# Substitutions in a minibinder against a Blautia response regulator

The starting design is a 69-residue minibinder that lays its second helix across a response regulator from Blautia, possibly just one domain of that protein.

Target: MIAALYDENAGERRQLADYLKQCGREELRTVKVIPFESHVEFCKAVRDRVENFDLLVVAQDGTFSLEVMDMLRQYTTEMKIFWFSDLDFSVRSYSYGTLWFGKKPVDLQAMRKAFKRVIQCECLPKTGL

Starting design: GKSAKENLEELEEKVIKYGIKQEGQEEKRNDAFFALFILRRLSPPLQKKYLKEFEKNPEEAIEKLKKLV

The predicted pose of the binder on its target:
């Protein structure tokens, strides 16, 4: 499993990466986390399919994350996306088709709940059921 | 009858409205996100089926959608 993780906060980015790897171990998955501190590099990596990403994690604080979510929506309709924010975007997140939205702070138990949704989706066909 | 696009849009609206009403219940709200993620990937006949299921009982319809995976 390959996850792209965007968060400009280096400490939080490391913590979230560690949580993803731990959740992977608990679900018998190896999770490779590719960290991004730049929205330009993150969005380019997703747009250009530089990796076969299974999960996108957007954890950037503030309203700028809305611009990132707008760009991601233009690039993909099928990607599993976690959105974590210091702001309550729970209503707005419906328009972006996220798999999970969470208000910060994000602890390991919150990541476990979100990660189980990725495991549940592994059986979903990319075409209609 | 309604088009496949109209059925999907109506189902999406109902799921979103349900999710918004789950004030203070993050997990139930994320169940609605998950249901929305699933229903967008269903064939048009299944979307129409779940529109009717959701009209009858939103919570039951969401649980059925979750069990498809």
């Amino acid at each position: 499993m390959i996850a792209a993780l965007y968060d400009e906060n280096a400490g939080e980015r490391r913590q979230l990466a560690d949580y993803l790897k731990q959740c992977g171990r608990e679900e018998l998955r190896t999770v490779k986390v590719i960290p991004f501190e730049s929205h330009v590099e993150f969005c380019k990596a997703v747009r250009d399919r530089v990796e076969n990403f299974d999960l996108l994690v957007v954890a950037q604080d503030g309203t700028f994350s809305l611009e990132v979510m707008d760009m991601l929506r233009q690039y993909t309709t099928e990607m599993k996306i976690f959105w974590f924010s210091d702001l309550d975007f729970s209503v707005r997140s419906y328009s972006y088709g996220t798999l999970w939205f969470g208000k910060k702070p994000v602890d390991l138990q919150a990541m476990r709940k979100a990660f189980k949704r990725v495991i549940q989706c592994e059986c979903l066909p990319k075409t209609g059921l | 009858g309604k088009s496949a696009k109209e059925n999907l849009e109506e189902l999406e609206e109902k799921v979103i409205k349900y999710g918004i009403k789950q004030e203070g219940q993050e997990e139930k709200r994320n169940d609605a996100f998950f249901a929305l993620f699933i229903l967008r990937r269903l064939s048009p006949p299944l979307q129409k089926k779940y529109l009717k299921e959701f009209e009858k009982n939103p919570e039951e319809a969401i649980e059925k959608l979750k069990k498809l995976v």

On that helix, F33 rests against the target's Y94 and F101, while F34 and F37 meet target L99 and C121. Binder N30 hydrogen-bonds to the backbone of a target strand, and E27, D31 and R41 form salt bridges. Every structure and every verdict on binding here comes from computation, with no experimental data behind it.

## I16V

I16, in the binder's first helix, packs against target Y94. Can valine do the same job? The candidate scores below the starting design and has no reliable pose. One carbon shorter, valine may fall short of the ring.

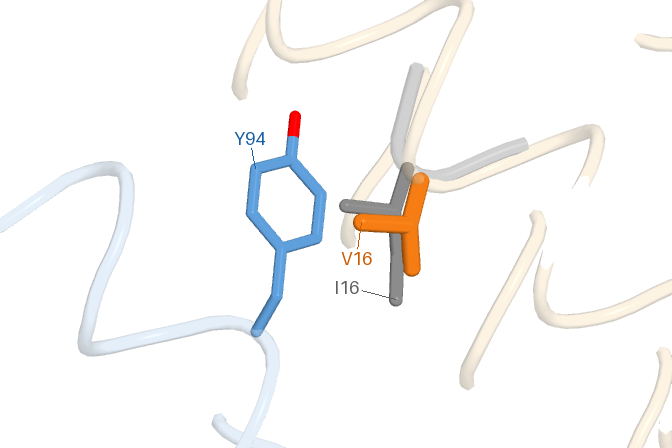
I16V beside target Y94, with the old side chain gray, the new one orange and target residues blue. Only one of the repeated predictions is pictured each time, with dashes for its possible hydrogen bonds; only those that persist from model to model count as bonds in the text.

## A32P

Binder A32 also touches target Y94, from the second helix. What does proline do here? It scores below alanine. The Y94 contact survives, so the likely cost is strain in the helix, since proline cannot donate a backbone hydrogen bond.

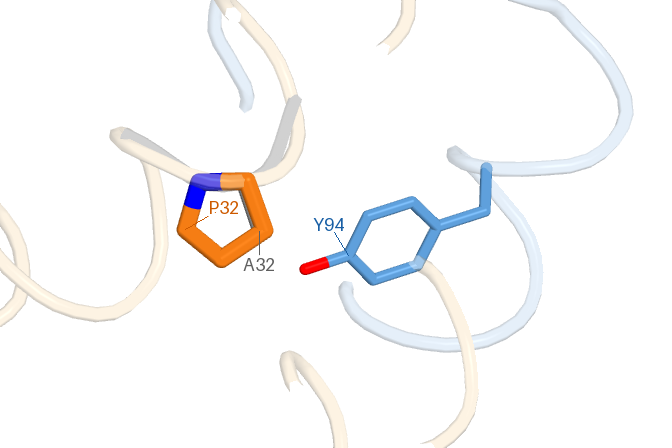
A32P next to target Y94.

## E26W

Early in the second helix, E26 hydrogen-bonds to the backbone of target K103. How does tryptophan compare? This candidate scores below the start, and its placement is uncertain. A bulky ring may be a poor substitute for that polar link.

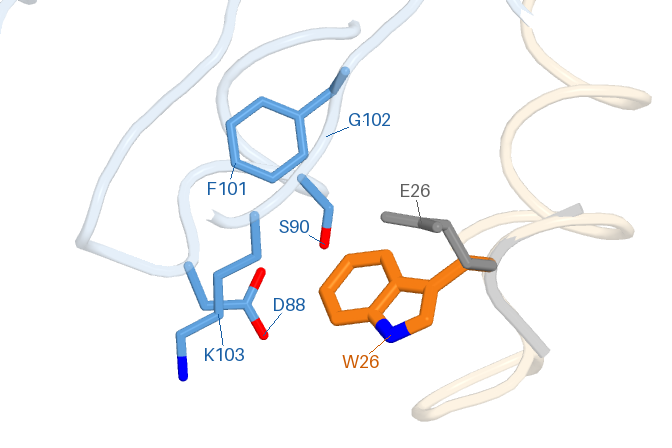
E26W with target S90, F101 and K103.

## R29A, R41P and L68F

Binder R29 hydrogen-bonds to target S90, R41 pairs with target E78, and L68 leans on target L129. What if all three change? Together they score below the start, with no dependable pose. Losing the arginines or putting proline in a helix could each be responsible.

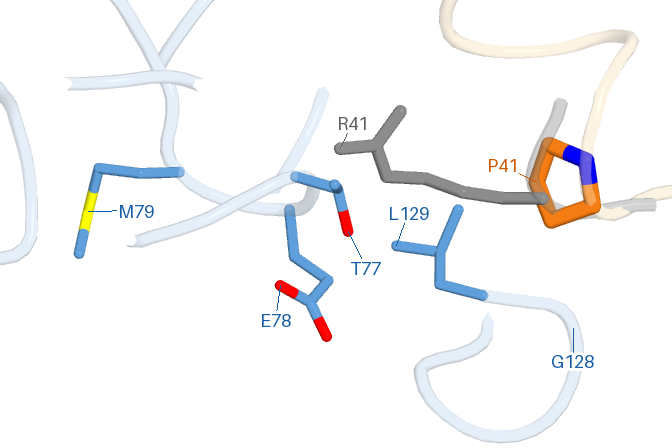
R41P near target T77, E78 and M79.

## E27V, R41E and L68H

Binder E27 and R41 form salt bridges with target K113 and E78, and L68 touches target L129. How does this trio of substitutions fare? It scores below the start and yields no trustworthy pose. E41 might repel E78, but its effect cannot be separated from the others.

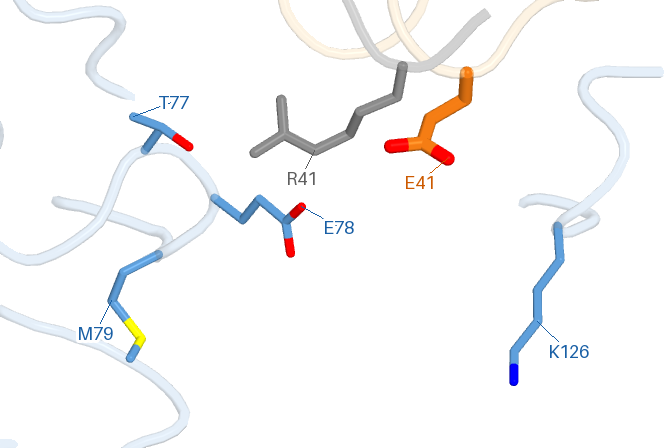
R41E with target E78 and K126.

## L36S

L36, on the second helix, only grazes target Y94. Does a switch to serine matter? The candidate scores below the start, without a settled pose. Leucine may supply hydrophobic bulk or helix stability that serine lacks.

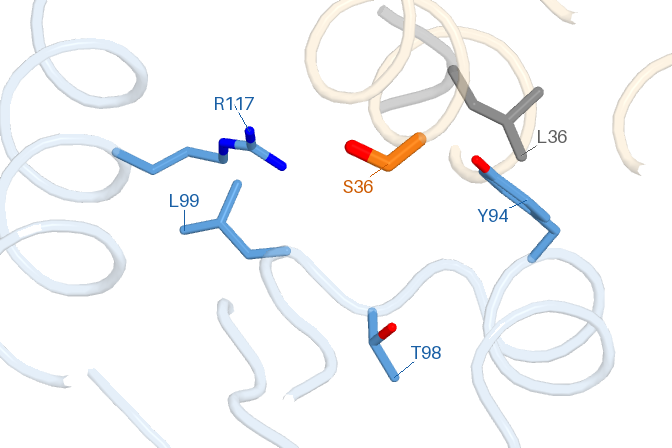
L36S near target Y94, T98 and L99.

## F33M

Binder F33 packs against target S90, S93, Y94 and F101. What happens with methionine? It scores above the start, and M33 is carried forward. Methionine keeps S93 and Y94 and trades the others for T98, L99 and W100. A flexible chain probably fits between the target's helix and strand more easily than a rigid ring, although A32's contact and R41's salt bridge disappear.

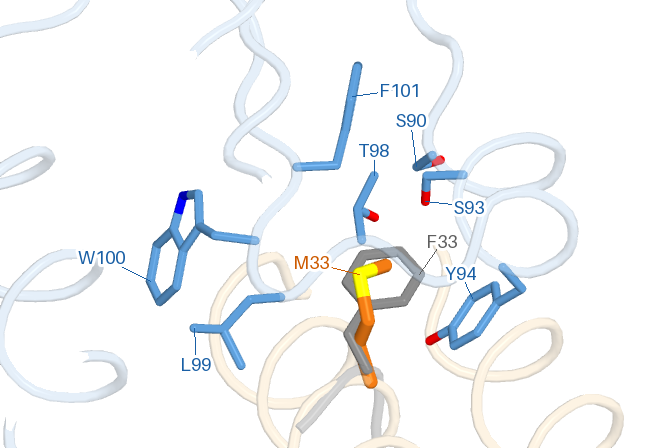
F33M among target S93, Y94, L99, W100 and F101.

## N30Y

Binder N30 lies against target W100 and hydrogen-bonds to the F101 backbone. Is there room for tyrosine? The candidate scores far below the best design so far. Both contacts persist, but M33 loses target S93 and T98, and I20 loses Y94, suggesting that the ring displaces its neighbors.

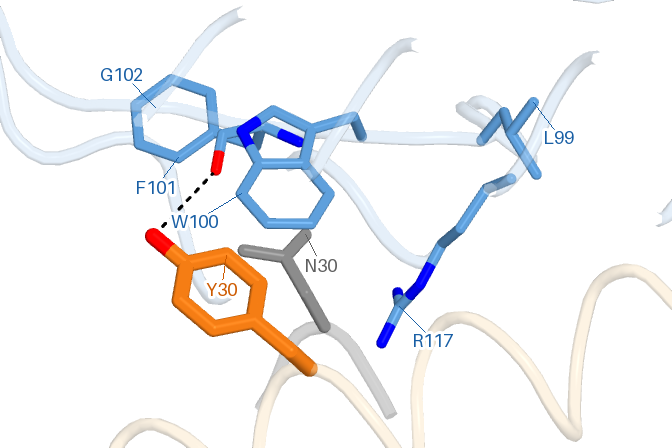
N30Y beside target W100 and F101.

## R29L, N30F and F34Q

Binder R29 contacts target S90 and Y94, N30 bonds to the target strand, and F34 packs against target L99, R117, Q120 and C121. What comes of swapping their polar and nonpolar characters? The result scores far below the best design so far. No reliable pose emerges, and no single substitution can be blamed.

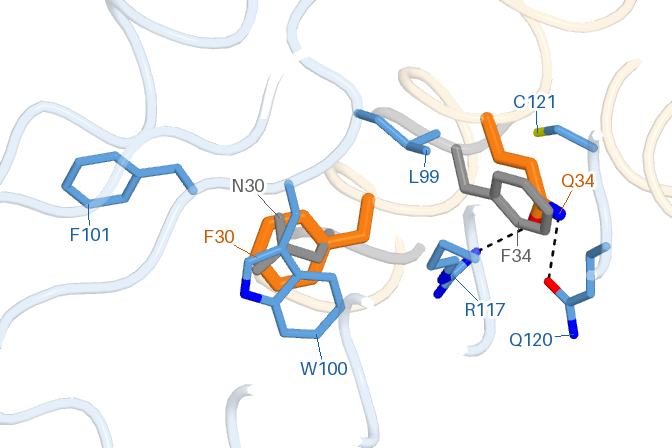
F34Q and N30F with target W100, F101, R117 and C121.

## F34Y, F37N and V69A

Binder F34 and F37 share target L99 and C121, while the terminal V69 touches target Q120 and L124. How do these replacements perform? They score far below the best design so far. Y34 retains only L99 and R117, and N37 and A69 scarcely reach the target. The combined loss of hydrophobic packing is the likely cause.

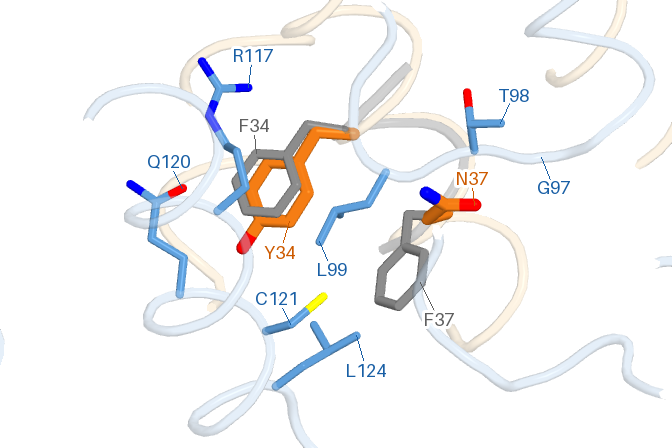
F34Y and F37N with target L99, R117, C121 and L124.

## F34L

Binder F34 spans target L99, R117, Q120 and C121. What about leucine? It scores above the best design so far, so L34 stays, alongside M33. Leucine packs only against R117, binder K66 gains a backbone hydrogen bond to Q120, and I20 leaves Y94. These contacts do not clearly explain the gain.

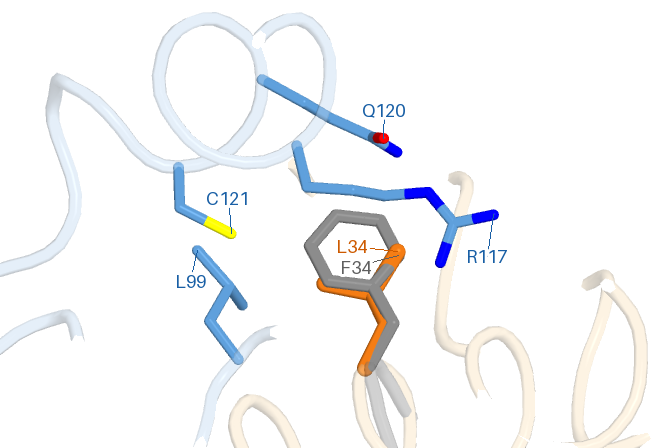
F34L with target L99, R117, Q120 and C121.

## L36I

Binder L36 now packs against target Y94. Is its isomer interchangeable with it? Isoleucine scores below leucine, despite keeping the contact. Like serine, it favors helices less than leucine does, which may explain both results.

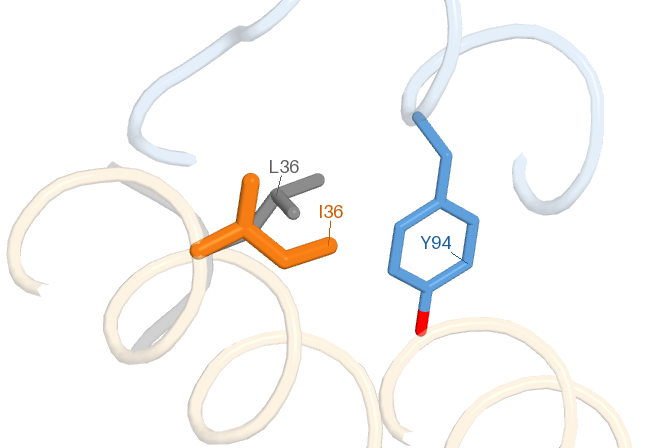
L36I beside target Y94.

## R29W, F37I and L42N

Binder R29 hydrogen-bonds to target S90 and Y94, F37 packs against target K80, L99, C121 and L124, and L42, in a loop, meets target L129. Where does this combination land? It scores far below the best design so far. W29 adds a bond to the F101 backbone, but I37 keeps only L99, and N42 loses L129. The lost packing plausibly outweighs the new bond.

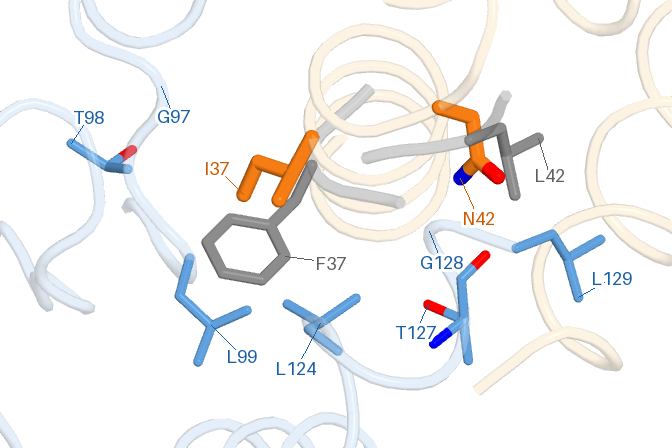
F37I and L42N with target L99, L124 and L129.

## M33L

Binder M33 touches target S93, Y94, T98, L99 and W100. How does leucine compare? The two score about level, and M33 stays. Leucine gives up T98 and L99, so an aliphatic side chain against S93, Y94 and W100 may be enough.

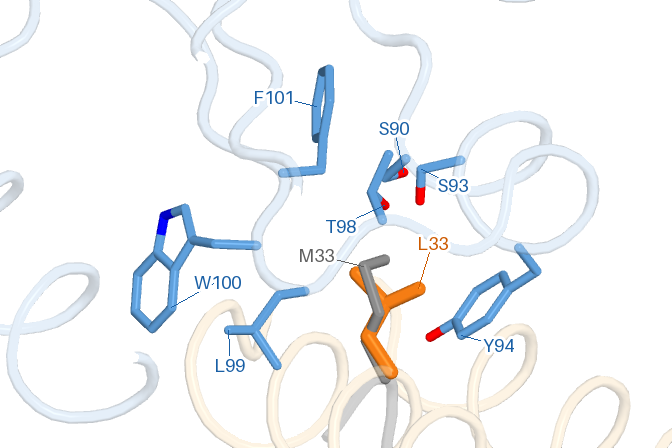
M33L among target S93, Y94, L99 and W100.

## E23I, N30Q and L34F

Binder E23 sits in a loop with no lasting target contact, N30 meets target W100, F101 and R117, and L34 touches R117. What do these changes do together? The candidate scores above the best design so far, and all three are carried forward. I23 makes no steady contact, Q30 keeps asparagine's partners, and F34 regains L99, Q120 and C121.

Binder R29 and M33 also reach target F101, and V69 reaches C121, while E27's salt bridge and K66's hydrogen bond go. A closer overall fit may be responsible, though this candidate alone cannot divide the credit.

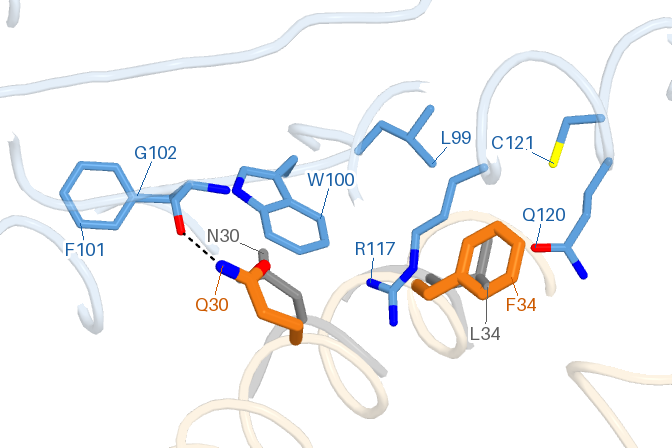
N30Q and L34F with target W100, F101, R117 and C121.

## Q30N

Binder Q30 packs against target W100 and hydrogen-bonds to F101 and, through its own backbone, R117. What if it alone reverts? Asparagine scores below glutamine. Its partners are the same, and E26 and E27 recover their polar contacts, but R29 loses target F101 and V69 loses C121. Glutamine does contribute, then, perhaps because its extra length seats the helix better.

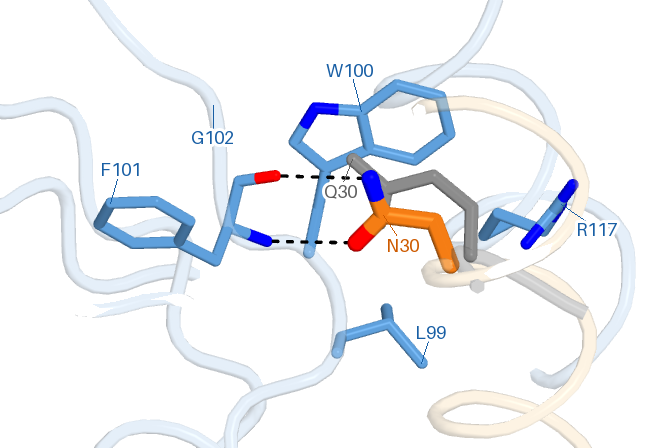
Q30N with target W100, F101 and R117.

## Q30M

Binder Q30 uses its amide to bond to the target's F101 backbone. Can the similarly sized methionine stand in? It scores far below the best design so far. Packing against W100 remains, but that bond vanishes, as do R29's bond to F101 and its packing against S90. The strand edge seems to need a polar partner, and a slim one, given the tyrosine result.

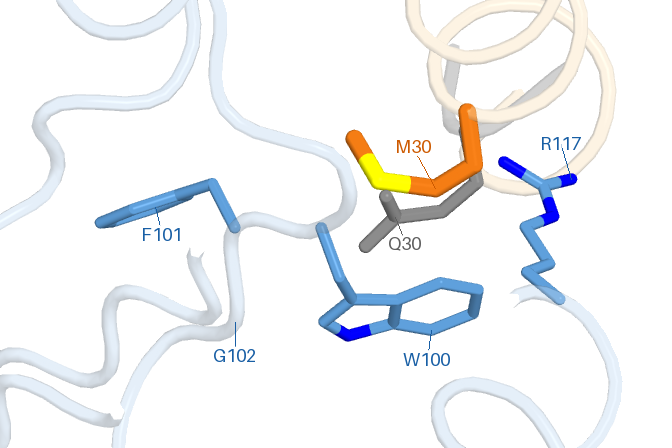
Q30M beside target W100, F101 and R117.

## R40Q, L42W and K66Q

Binder R40 brushes target Y94 and G97, L42 packs against target L129, and K66 skims target Q120. How much do these peripheral positions matter? The candidate scores far below the best design so far. Q40 has no steady contact, Q66 still skims Q120, and W42 leaves L129. Binder R41 and V69 also lose packing, so this flank may have shifted, though the responsible substitution is unclear.

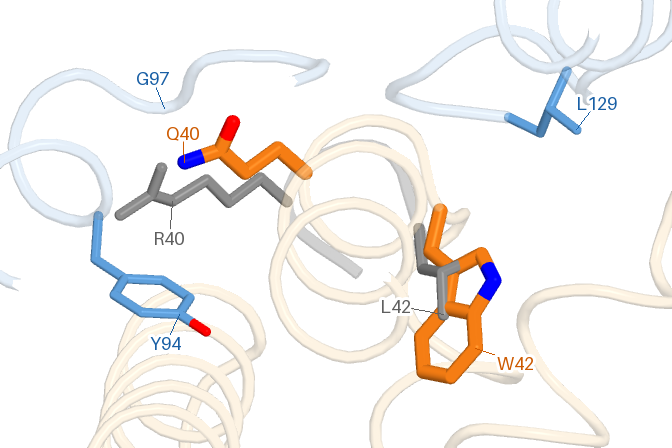
L42W and R40Q with target Y94, G97 and L129.

## F34E

Binder F34 again covers target L99, R117, Q120 and C121. What does a negative charge do beside that arginine? Glutamate scores far below phenylalanine. It forms a salt bridge with R117 and still touches L99 and C121, but burying a charge there probably costs more than the bridge returns.

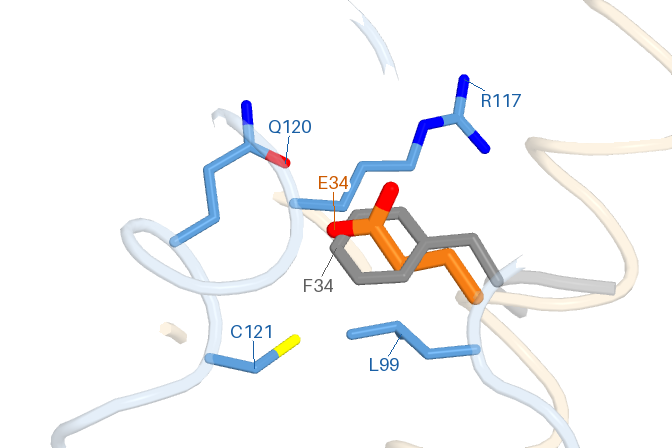
F34E with target L99, R117 and C121.

## The final design and what the target wants

The best design overall carries E23I, N30Q and F33M, with F34 restored. It scores far above the start, and its predicted interface is a confident one.

Final design: GKSAKENLEELEEKVIKYGIKQIGQEEKRQDAMFALFILRRLSPPLQKKYLKEFEKNPEEAIEKLKKLV

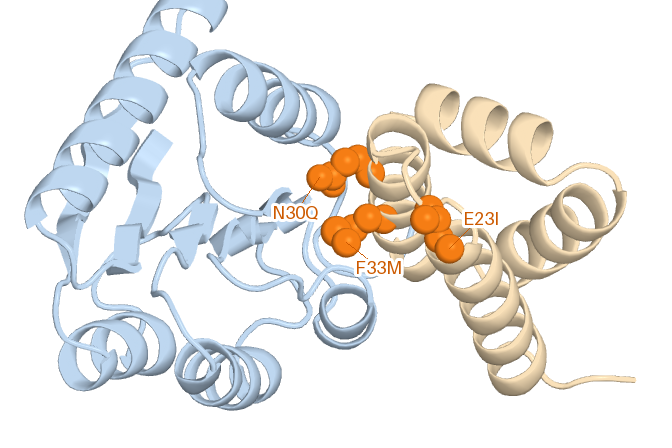
The final complex, with the target pale blue, the binder pale orange and side chains that differ from the start as orange spheres.

The predictions favor an interface carried by the binder's second helix. Position 30 does best with glutamine, which bonds to the target's F101 backbone, and poorly with tyrosine or methionine. Position 33 prefers methionine or leucine against target Y94 and W100. Position 34 suits a hydrophobic side chain beside target R117: leucine outscores phenylalanine when paired with N30, while the final design has phenylalanine with Q30.

Around target Y94, the predictions favor keeping binder I16 and L36. Binder R29, F37, R41, L42 and V69 also look worth keeping, although they change only in combinations. For predicted binding, avoid proline within the second helix, tryptophan at 26, and glutamate at 34, even though it gains a salt bridge.